The target was a Sigma-70 family RNA polymerase sigma factor from Staphylococcus.

Target sequence: MNYDKATLRKFILNYHSIQKNDEVSDNNDNLDDFFEINNQEETNLFDENNIEEVIFYNELENIVERVGTDKEYFIFILLTEGYSYKEIGDVFNVTAGRIGQMFNNLLEKLS

Starting minibinder sequence: SEEEEKEVKRILEELLEEYRELIENLGFSPREAYLAVIKFGIDLGVSDRILKRAFKRFRAVLRSQ

Here is the predicted structure of the unmutated complex.
């Protein structure tokens, strides 16, 4: 299935916020434990969007590892964990703009 | 290979030790230490493949804590 580039960009850049915005459940450290104990198939407890998004994230991570450079993999991981282009650029000693270019190149490979 | 796995384990131990040092002795938050450890790993000069393998395990260890 071809993924729309704009949809992928939005998902990756907002993934951390989706997990963080489950603050109604709190950062109790145990919320995912509950879902795993109950089995992924007990979806009535999973009306929350997190389960579908986690499944897609895992598939996307596998694809990125396969088709991206190793640096693009780190960029993907750090973006989904909520780090800014500037923070990632500091890790790789490049500008935030360069990170944005590299991320766009990765998105081209994914779409 | 066994040589590659041995190097991955060595790098993993260096990443974990640096992470602990940053938090326990240098007052870094977990967020700050995480980025600093990645930069530290890049500066070790190992191949990106070895670093990526070690980093995946490093992330797994942190999640288990």
């Amino acid at each position: 299935m071809n993924y729309d580039k704009a949809t992928l960009r939005k998902f990756i850049l907002n993934y951390h916020s989706i997990q963080k915005n489950d603050e109604v459940s709190d950062n109790n450290d145990n919320l995912d434990d509950f879902f795993e104990i109950n089995n992924q198939e007990e979806t009535n407890l999973f009306d929350e969007n997190n389960i579908e998004e986690v499944i897609f994230y895992n598939e996307l991570e596998n694809i990125v590892e396969r088709v991206g450079t190793d640096k693009e993999y780190f960029i993907f991981i750090l973006l989904t964990e909520g780090y800014s282009y500037k923070e990632i650029g500091d890790v790789f000693n490049v500008t935030a703009g360069r990170i944005g270019q590299m991320f766009n190149n990765l998105l081209e490979k994914l779409s | 290979s066994e040589e590659e796995e041995k190097e991955v384990k060595r790098i993993l131990e260096e990443l974990l030790e640096e992470y602990r040092e940053l938090i326990e002795n240098l007052g870094f938050s977990p967020r700050e230490a995480y980025l600093a450890v990645i930069k530290f790993g890049i500066d070790l000069g190992v191949s990106d493949r070895i670093l990526k393998r070690a980093f995946k395990r490093f992330r797994a260890v942190l999640r288990s804590q």

All structures and binding effects described here were computed, and only experiments could confirm them.

## Candidate 1: R31V/I42K

Changing the starting binder by R31V/I42K made predicted binding far weaker. Both positions lay on the binder's second helix. R31 had rested against target Y83 and formed a salt bridge with target E87, whereas the uncharged valine kept only the tyrosine contact. K42 still met target F92, but put a charge beside that nonpolar ring. Binder R49 also lost its backbone hydrogen bond to target D70. Either change could have been responsible, and the starting sequence remained the working design.

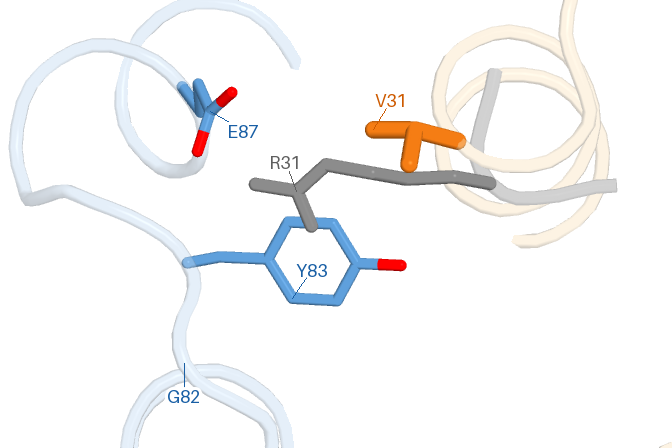
R31V near target G82, Y83 and E87, with the old side chain in gray, the new one in orange and target residues in blue. These views use one predicted model apiece and draw its polar contacts as dashes; the text goes by what most predictions agree on, which may be fewer bonds.

## Candidate 2: R31M

R31M alone gave a far poorer predicted binder and was dropped. Methionine lay against target Y83 and made a backbone hydrogen bond to it, but could not replace the salt bridge to E87. Binder I38 and R49 also lost their respective contacts with target V91 and D70. A flexible nonpolar chain was apparently a poor exchange for the charge pair.

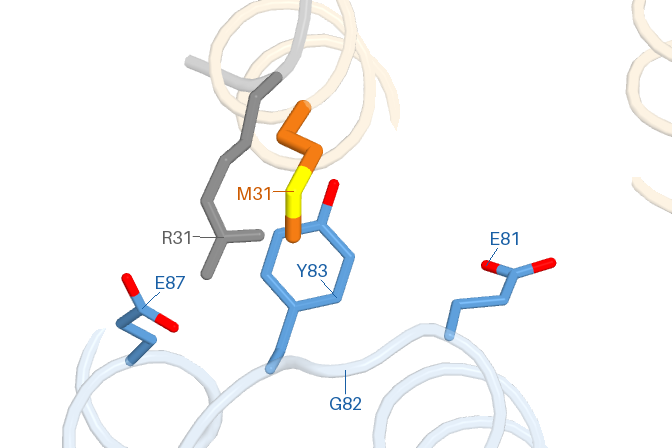
R31M beside target E81, G82, Y83 and E87.

## Candidate 3: R31F/I38L

With R31F/I38L, predicted binding was stronger, and this became the working design. F31 also gave up the salt bridge, but touched target G82 as well as Y83 and formed a backbone hydrogen bond to the latter. Two helical turns along, L38 retained isoleucine's contacts with target L78 and V91 and added F74. The broader packing plausibly outweighed losing both the salt bridge and a hydrogen bond from binder Y34 to target E81, although neither change could be credited alone.

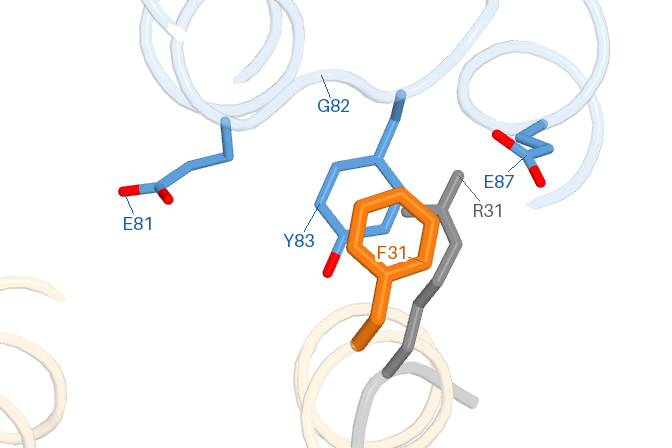
R31F beside target E81, G82, Y83 and E87.

## Candidate 4: L38M/K52D

L38M/K52D produced a much poorer predicted binder and was not kept. No reliable placement on the target emerged, so the new contacts were unknown. Previously, L38 had sat among target F74, L78 and V91, while K52, on the binder's third helix, had lain along target Y73 and F74 and paired with D70. Aspartate would be expected to repel D70, though the more flexible methionine may also have contributed.

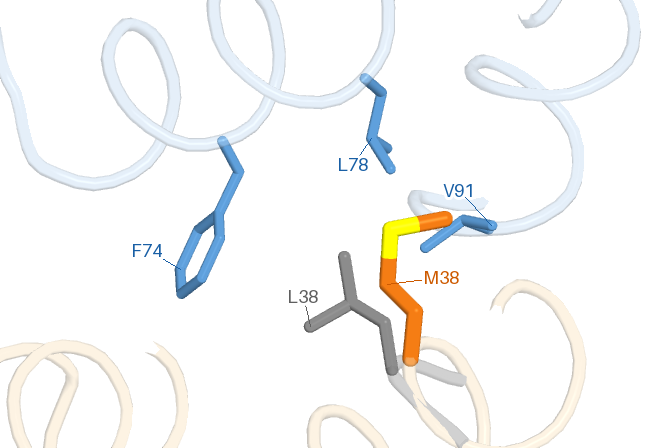
L38M near target F74, L78 and V91, with the variant overlaid on the earlier design's pose.

## Candidate 5: F31V

After F31V, predicted binding was far weaker, so phenylalanine stayed. Valine still touched target Y83, but the G82 contact and the backbone hydrogen bond disappeared, and binder Y34 came away from target L78. This single change suggested that a broad, flat ring suited the target loop better than a short, branched side chain.

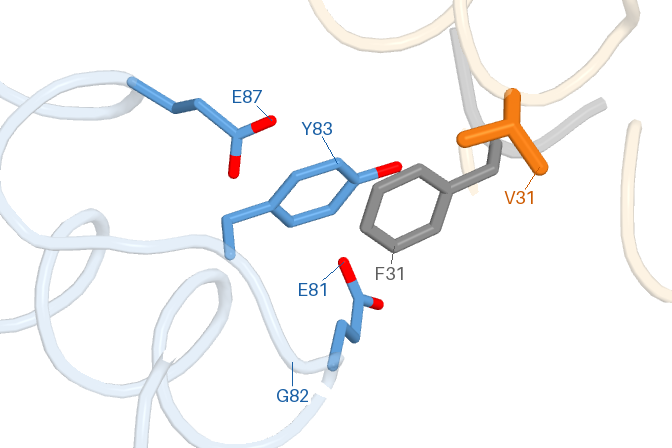
F31V next to target E81, G82, Y83 and E87.

## Candidate 6: L35R/R49K

The L35R/R49K candidate was a far poorer predicted binder and was set aside. In the second helix, L35 had contacted target L78, Y83, E87 and V91. Arginine gained a salt bridge to E87 and a backbone hydrogen bond to Y83, but abandoned the nonpolar L78 and V91, while binder F31 and Y34 also lost contacts. K49 only grazed target D70, without the earlier backbone hydrogen bond. The new polar interactions seemingly could not make up for these combined losses.

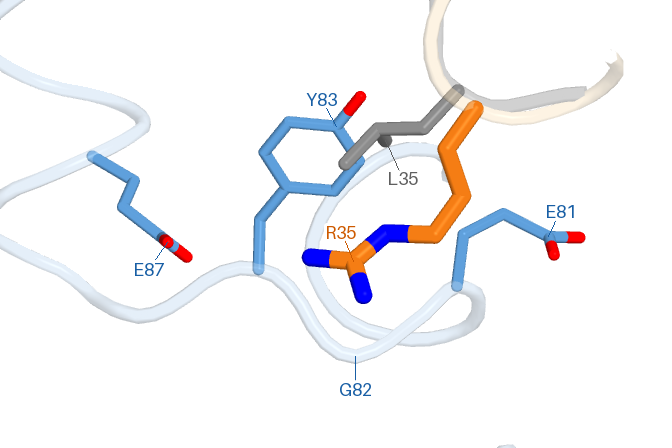
L35R near target E81, G82, Y83 and E87, with the old binder overlaid on the new pose.

## Candidate 7: L51Y

L51Y, on the third helix, made predicted binding much weaker, and leucine was retained. Both side chains touched target F74. Elsewhere, binder R49 lost its backbone hydrogen bond to target D70, while binder Y34 regained its hydrogen bond to target E81 and binder F55 reached target I77. These mixed shifts did not explain so large a decline, though the bulkier ring may have fitted awkwardly.

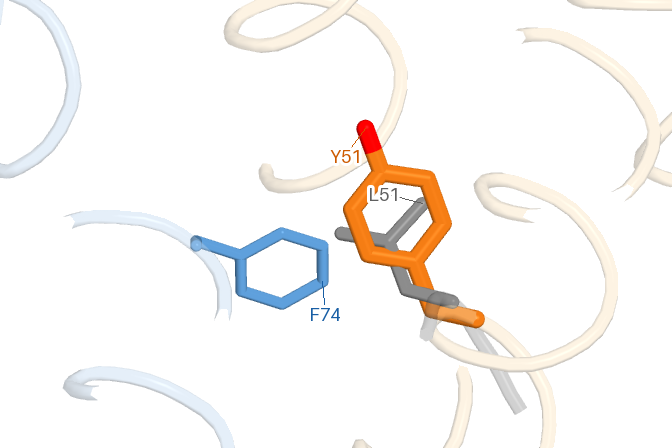
L51Y against target F74.

## Candidate 8: F31G/L51V

Predicted binding was weaker with F31G/L51V, and neither change was adopted. The smaller residues scarcely reached their former partners, target Y83 and F74 respectively. Binder K39 and K52 gained polar contacts with target N93 and E65, but other interactions disappeared, including that of binder L35 with target L78. Reduced packing was a likely cause. However, the decline was milder than with F31V alone, so side-chain size could not be the whole explanation.

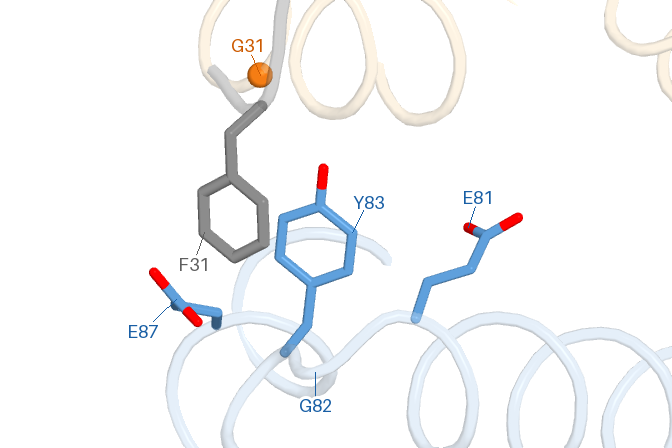
F31G beside target E81, G82, Y83 and E87.

## Candidate 9: L51F/K56L

L51F/K56L yielded a far poorer predicted binder, leaving the working design as it was. F51 stayed against target F74. Further along the third helix, L56 kept lysine's contact with target Y73 but lost the salt bridge to E65. Binder Y34 and I42 also separated from target L78 and V91. The missing charge pair, a ring at position 51, or both could have caused the drop.

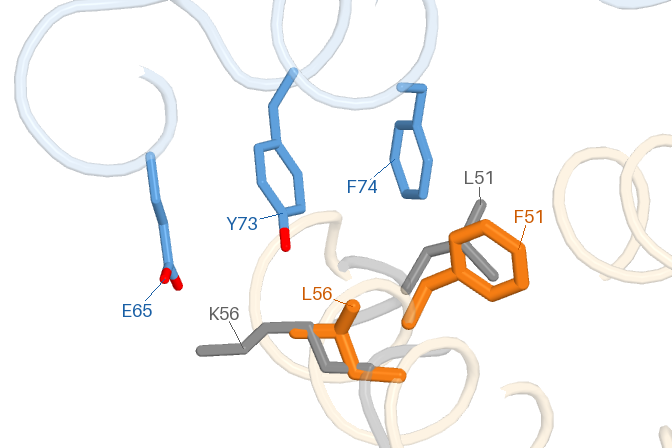
L51F/K56L with target E65, Y73 and F74.

## Candidate 10: L35I

L35I gave a better predicted binder and joined R31F/I38L in the working design. Isoleucine touched the same target residues as leucine, namely L78, Y83, E87 and V91, so no new partner accounted for the gain. The two side chains are isomers, and branching closer to the backbone may have given a closer fit to this largely nonpolar patch.

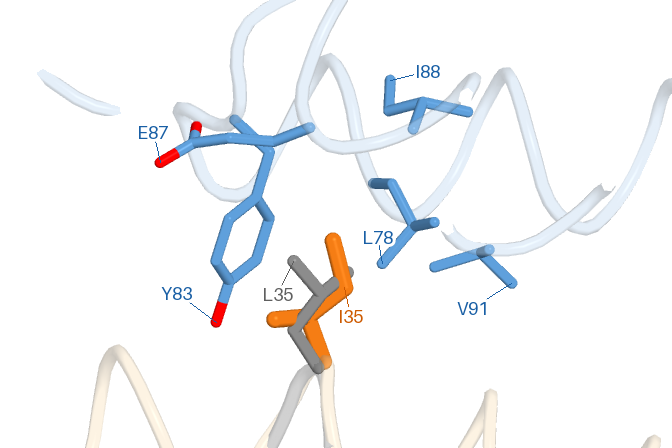
L35I among target L78, Y83, E87, I88 and V91.

## Candidate 11: F31I

With F31I, predicted binding became far weaker, and the change was discarded. Isoleucine preserved both the packing and the backbone hydrogen bond with target Y83, but did not reach G82. Binder Y34 recovered its hydrogen bond to target E81 without rescuing the candidate. As with valine, nonpolar character alone seemed unable to replace the ring's shape and reach.

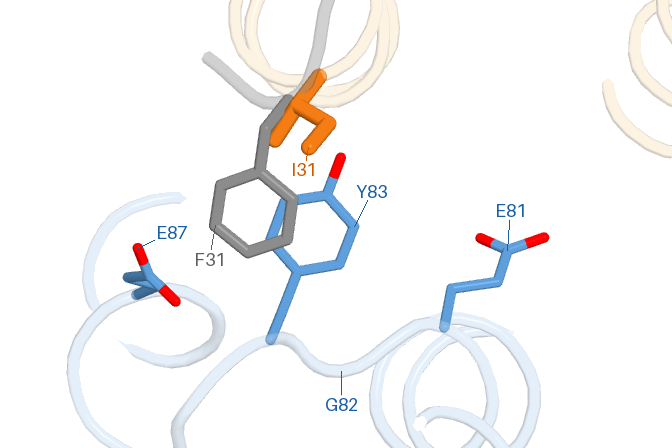
F31I alongside target E81, G82, Y83 and E87.

## Candidate 12: Y34K

Y34K left predicted binding about the same, and the working design kept tyrosine. From the second helix, Y34 had leaned on target L78, E81 and Y83. Lysine traded that packing for a salt bridge with E81. Because the target offered both nonpolar surface and an acidic group here, two quite different side chains apparently served comparably well.

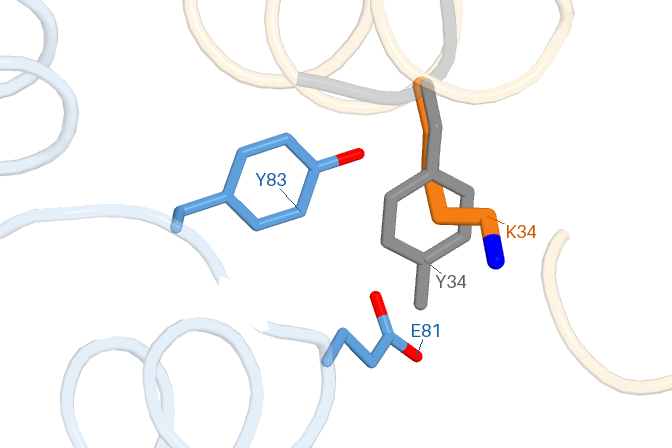
Y34K near target E81 and Y83, with the old binder superimposed on the new pose.

## Candidate 13: I35L/G41A

I35L/G41A was a poorer predicted binder and was not carried forward. L35 kept isoleucine's partners, and neither glycine nor alanine at position 41, also in the second helix, consistently touched the target. Binder Y34 gained a hydrogen bond to target E81, and binder D48 a salt bridge to target K71. Undoing L35I could have accounted for the decline, leaving alanine's own effect unresolved.

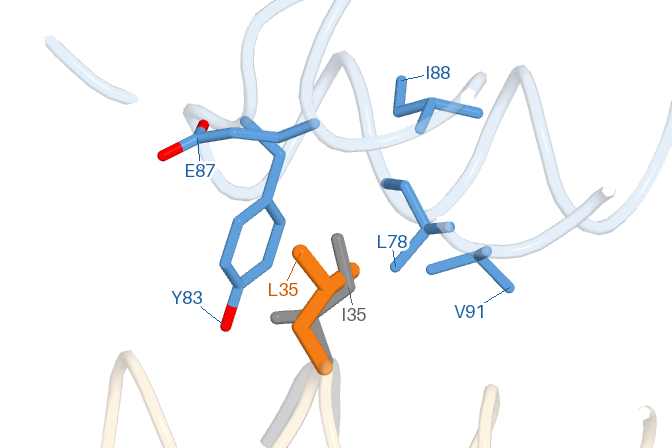
I35L among target L78, Y83, E87, I88 and V91.

## Candidate 14: I35V

I35V made predicted binding far weaker, so isoleucine remained. The variant had no dependable bound arrangement to compare with the contacts of I35 at target L78, Y83, E87 and V91. Valine branches as isoleucine does but is one carbon smaller, which suggested that this site required sufficient volume as well as a suitable shape.

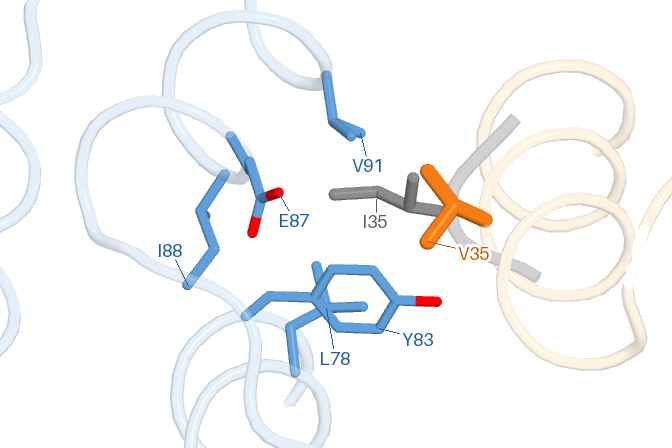
I35V shown with target L78, Y83, E87, I88 and V91.

## Candidate 15: R59Y

R59Y resulted in a much poorer predicted binder and was rejected. Late in the third helix, R59 had formed a salt bridge with target E61, hydrogen-bonded to Y57 and rested on I77. The variant's position on the target was too uncertain to assign contacts. Tyrosine can pack and form hydrogen bonds, but it lacks arginine's positive charge and flexible reach, which probably mattered here.

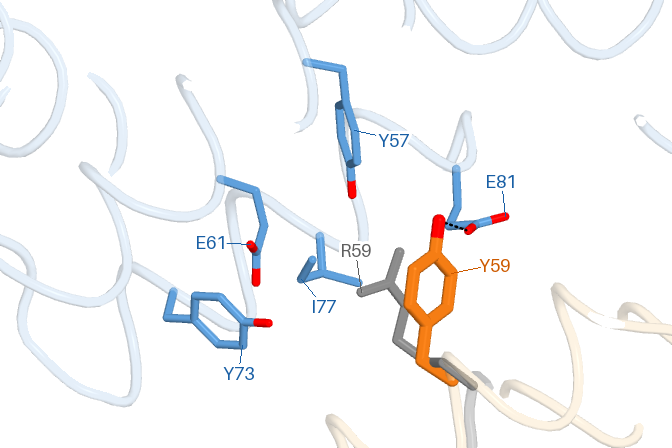
R59Y shown with target Y57, E61, Y73, I77 and E81.

## Candidate 16: E13Q/L26E

Predicted binding was far weaker after E13Q/L26E, and both changes were dropped. Neither original residue, both in the binder's first helix, had made lasting contact with the target, yet no convincing complex was obtained for the variant. Direct contacts offered no explanation. One possibility was that replacing a leucine with charged glutamate disturbed the binder's own fold.

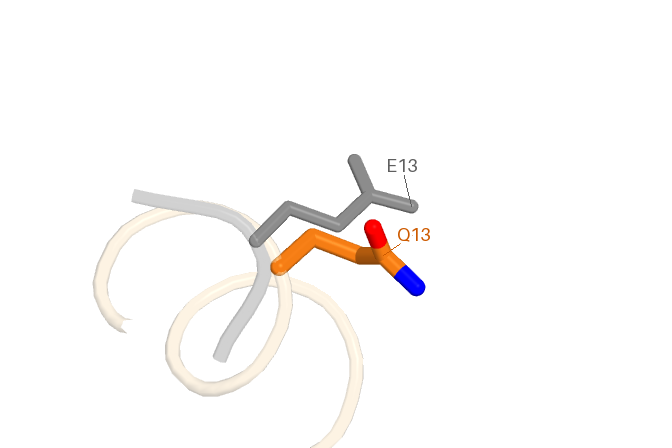
E13Q, with no target residue near enough to be drawn.

## Candidate 17: E14V/I35L

E14V/I35L gave a poorer predicted binder, so the working design stood. Position 14, on the first helix, had no persistent target contact before or after, and L35 still met target L78, Y83, E87 and V91. The result was consistent with a preference for isoleucine at position 35, although an indirect effect of V14 could not be excluded.

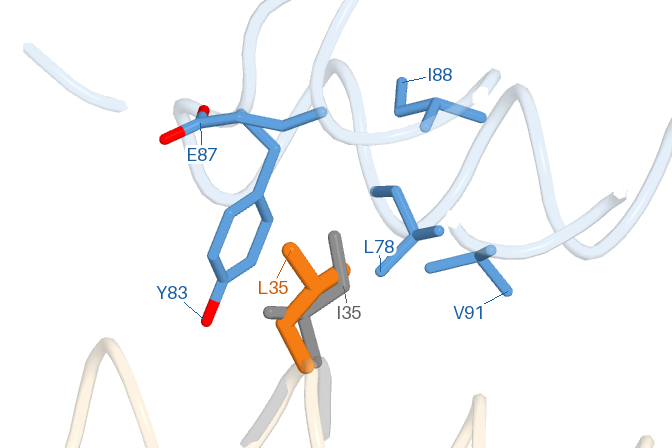
I35L beside target L78, Y83, E87, I88 and V91.

## Candidate 18: I35L/I42V

With I35L/I42V, predicted binding was essentially unchanged, and the pair was not adopted. L35 kept the same partners, and the shorter V42 still reached target F92. Binder D48 newly touched target K71 and formed a salt bridge with it. Valine may have offset the cost of returning to leucine, but that salt bridge was an incomplete explanation, since it had also appeared in candidate 13.

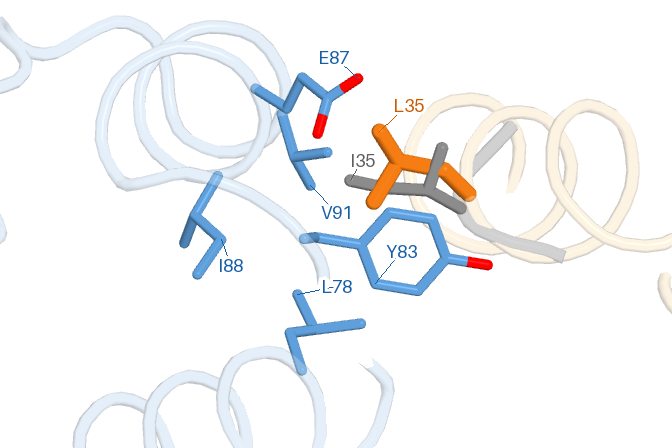
I35L near target L78, Y83, E87, I88 and V91.

## Candidate 19: E2P/I35L

E2P/I35L led to weaker predicted binding and was not kept. At the start of the binder's first helix, neither E2 nor P2 engaged the target steadily, and position 35 retained its partners. The return to leucine was again a plausible cause, though proline's effect was not tested separately.

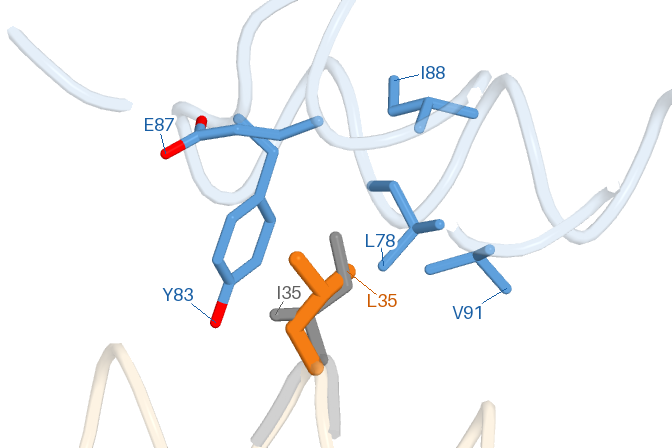
I35L with target L78, Y83, E87, I88 and V91.

## What the predictions favored

The best design overall was candidate 10, which carried R31F/L35I/I38L. It was a far better predicted binder than the starting design, and its interface was modelled with confidence.

Final sequence: SEEEEKEVKRILEELLEEYRELIENLGFSPFEAYIAVLKFGIDLGVSDRILKRAFKRFRAVLRSQ

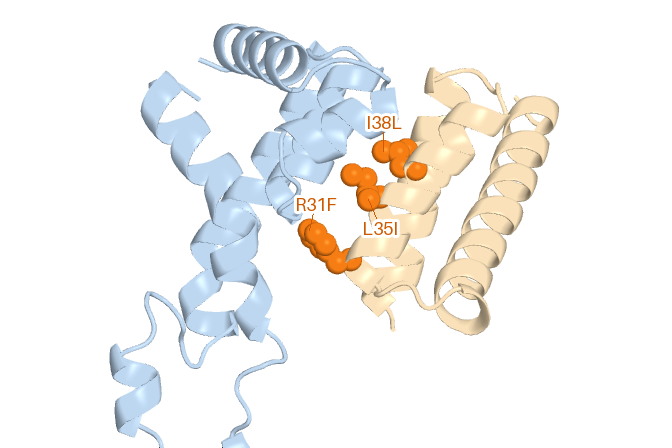
The whole final complex, with the target in pale blue, the binder in pale orange and side chains that differ from the start as orange spheres.

On the binder's second helix, the predictions favored nonpolar side chains of particular shapes: phenylalanine at 31 against target G82 and Y83, and isoleucine at 35 among target L78, Y83, E87 and V91. Leucine at 38 spanned target F74, L78 and V91, although its benefit was never isolated. There was more freedom at binder position 34, where tyrosine or lysine served beside target E81, and apparently at 42, where isoleucine or valine met target F92.

On the third helix, the favored design kept L51 and F55 against target F74, together with long, positively charged side chains facing acidic ones. Binder K52, K56 and R59 paired with target D70, E65 and E61 respectively. Of these three, only R59 was changed alone.

The predictions argued against replacing the ring at binder position 31 with an aliphatic side chain, shrinking 35 to valine, or putting tyrosine at 51 or 59. Paired changes cautioned more tentatively against adding charge at 26, 35 or 42 and against removing the positive charge at 52 or 56. Overall, they favored closely fitted nonpolar packing supported by the third helix's salt bridges, and extra polar contacts did not reliably compensate when that packing was lost.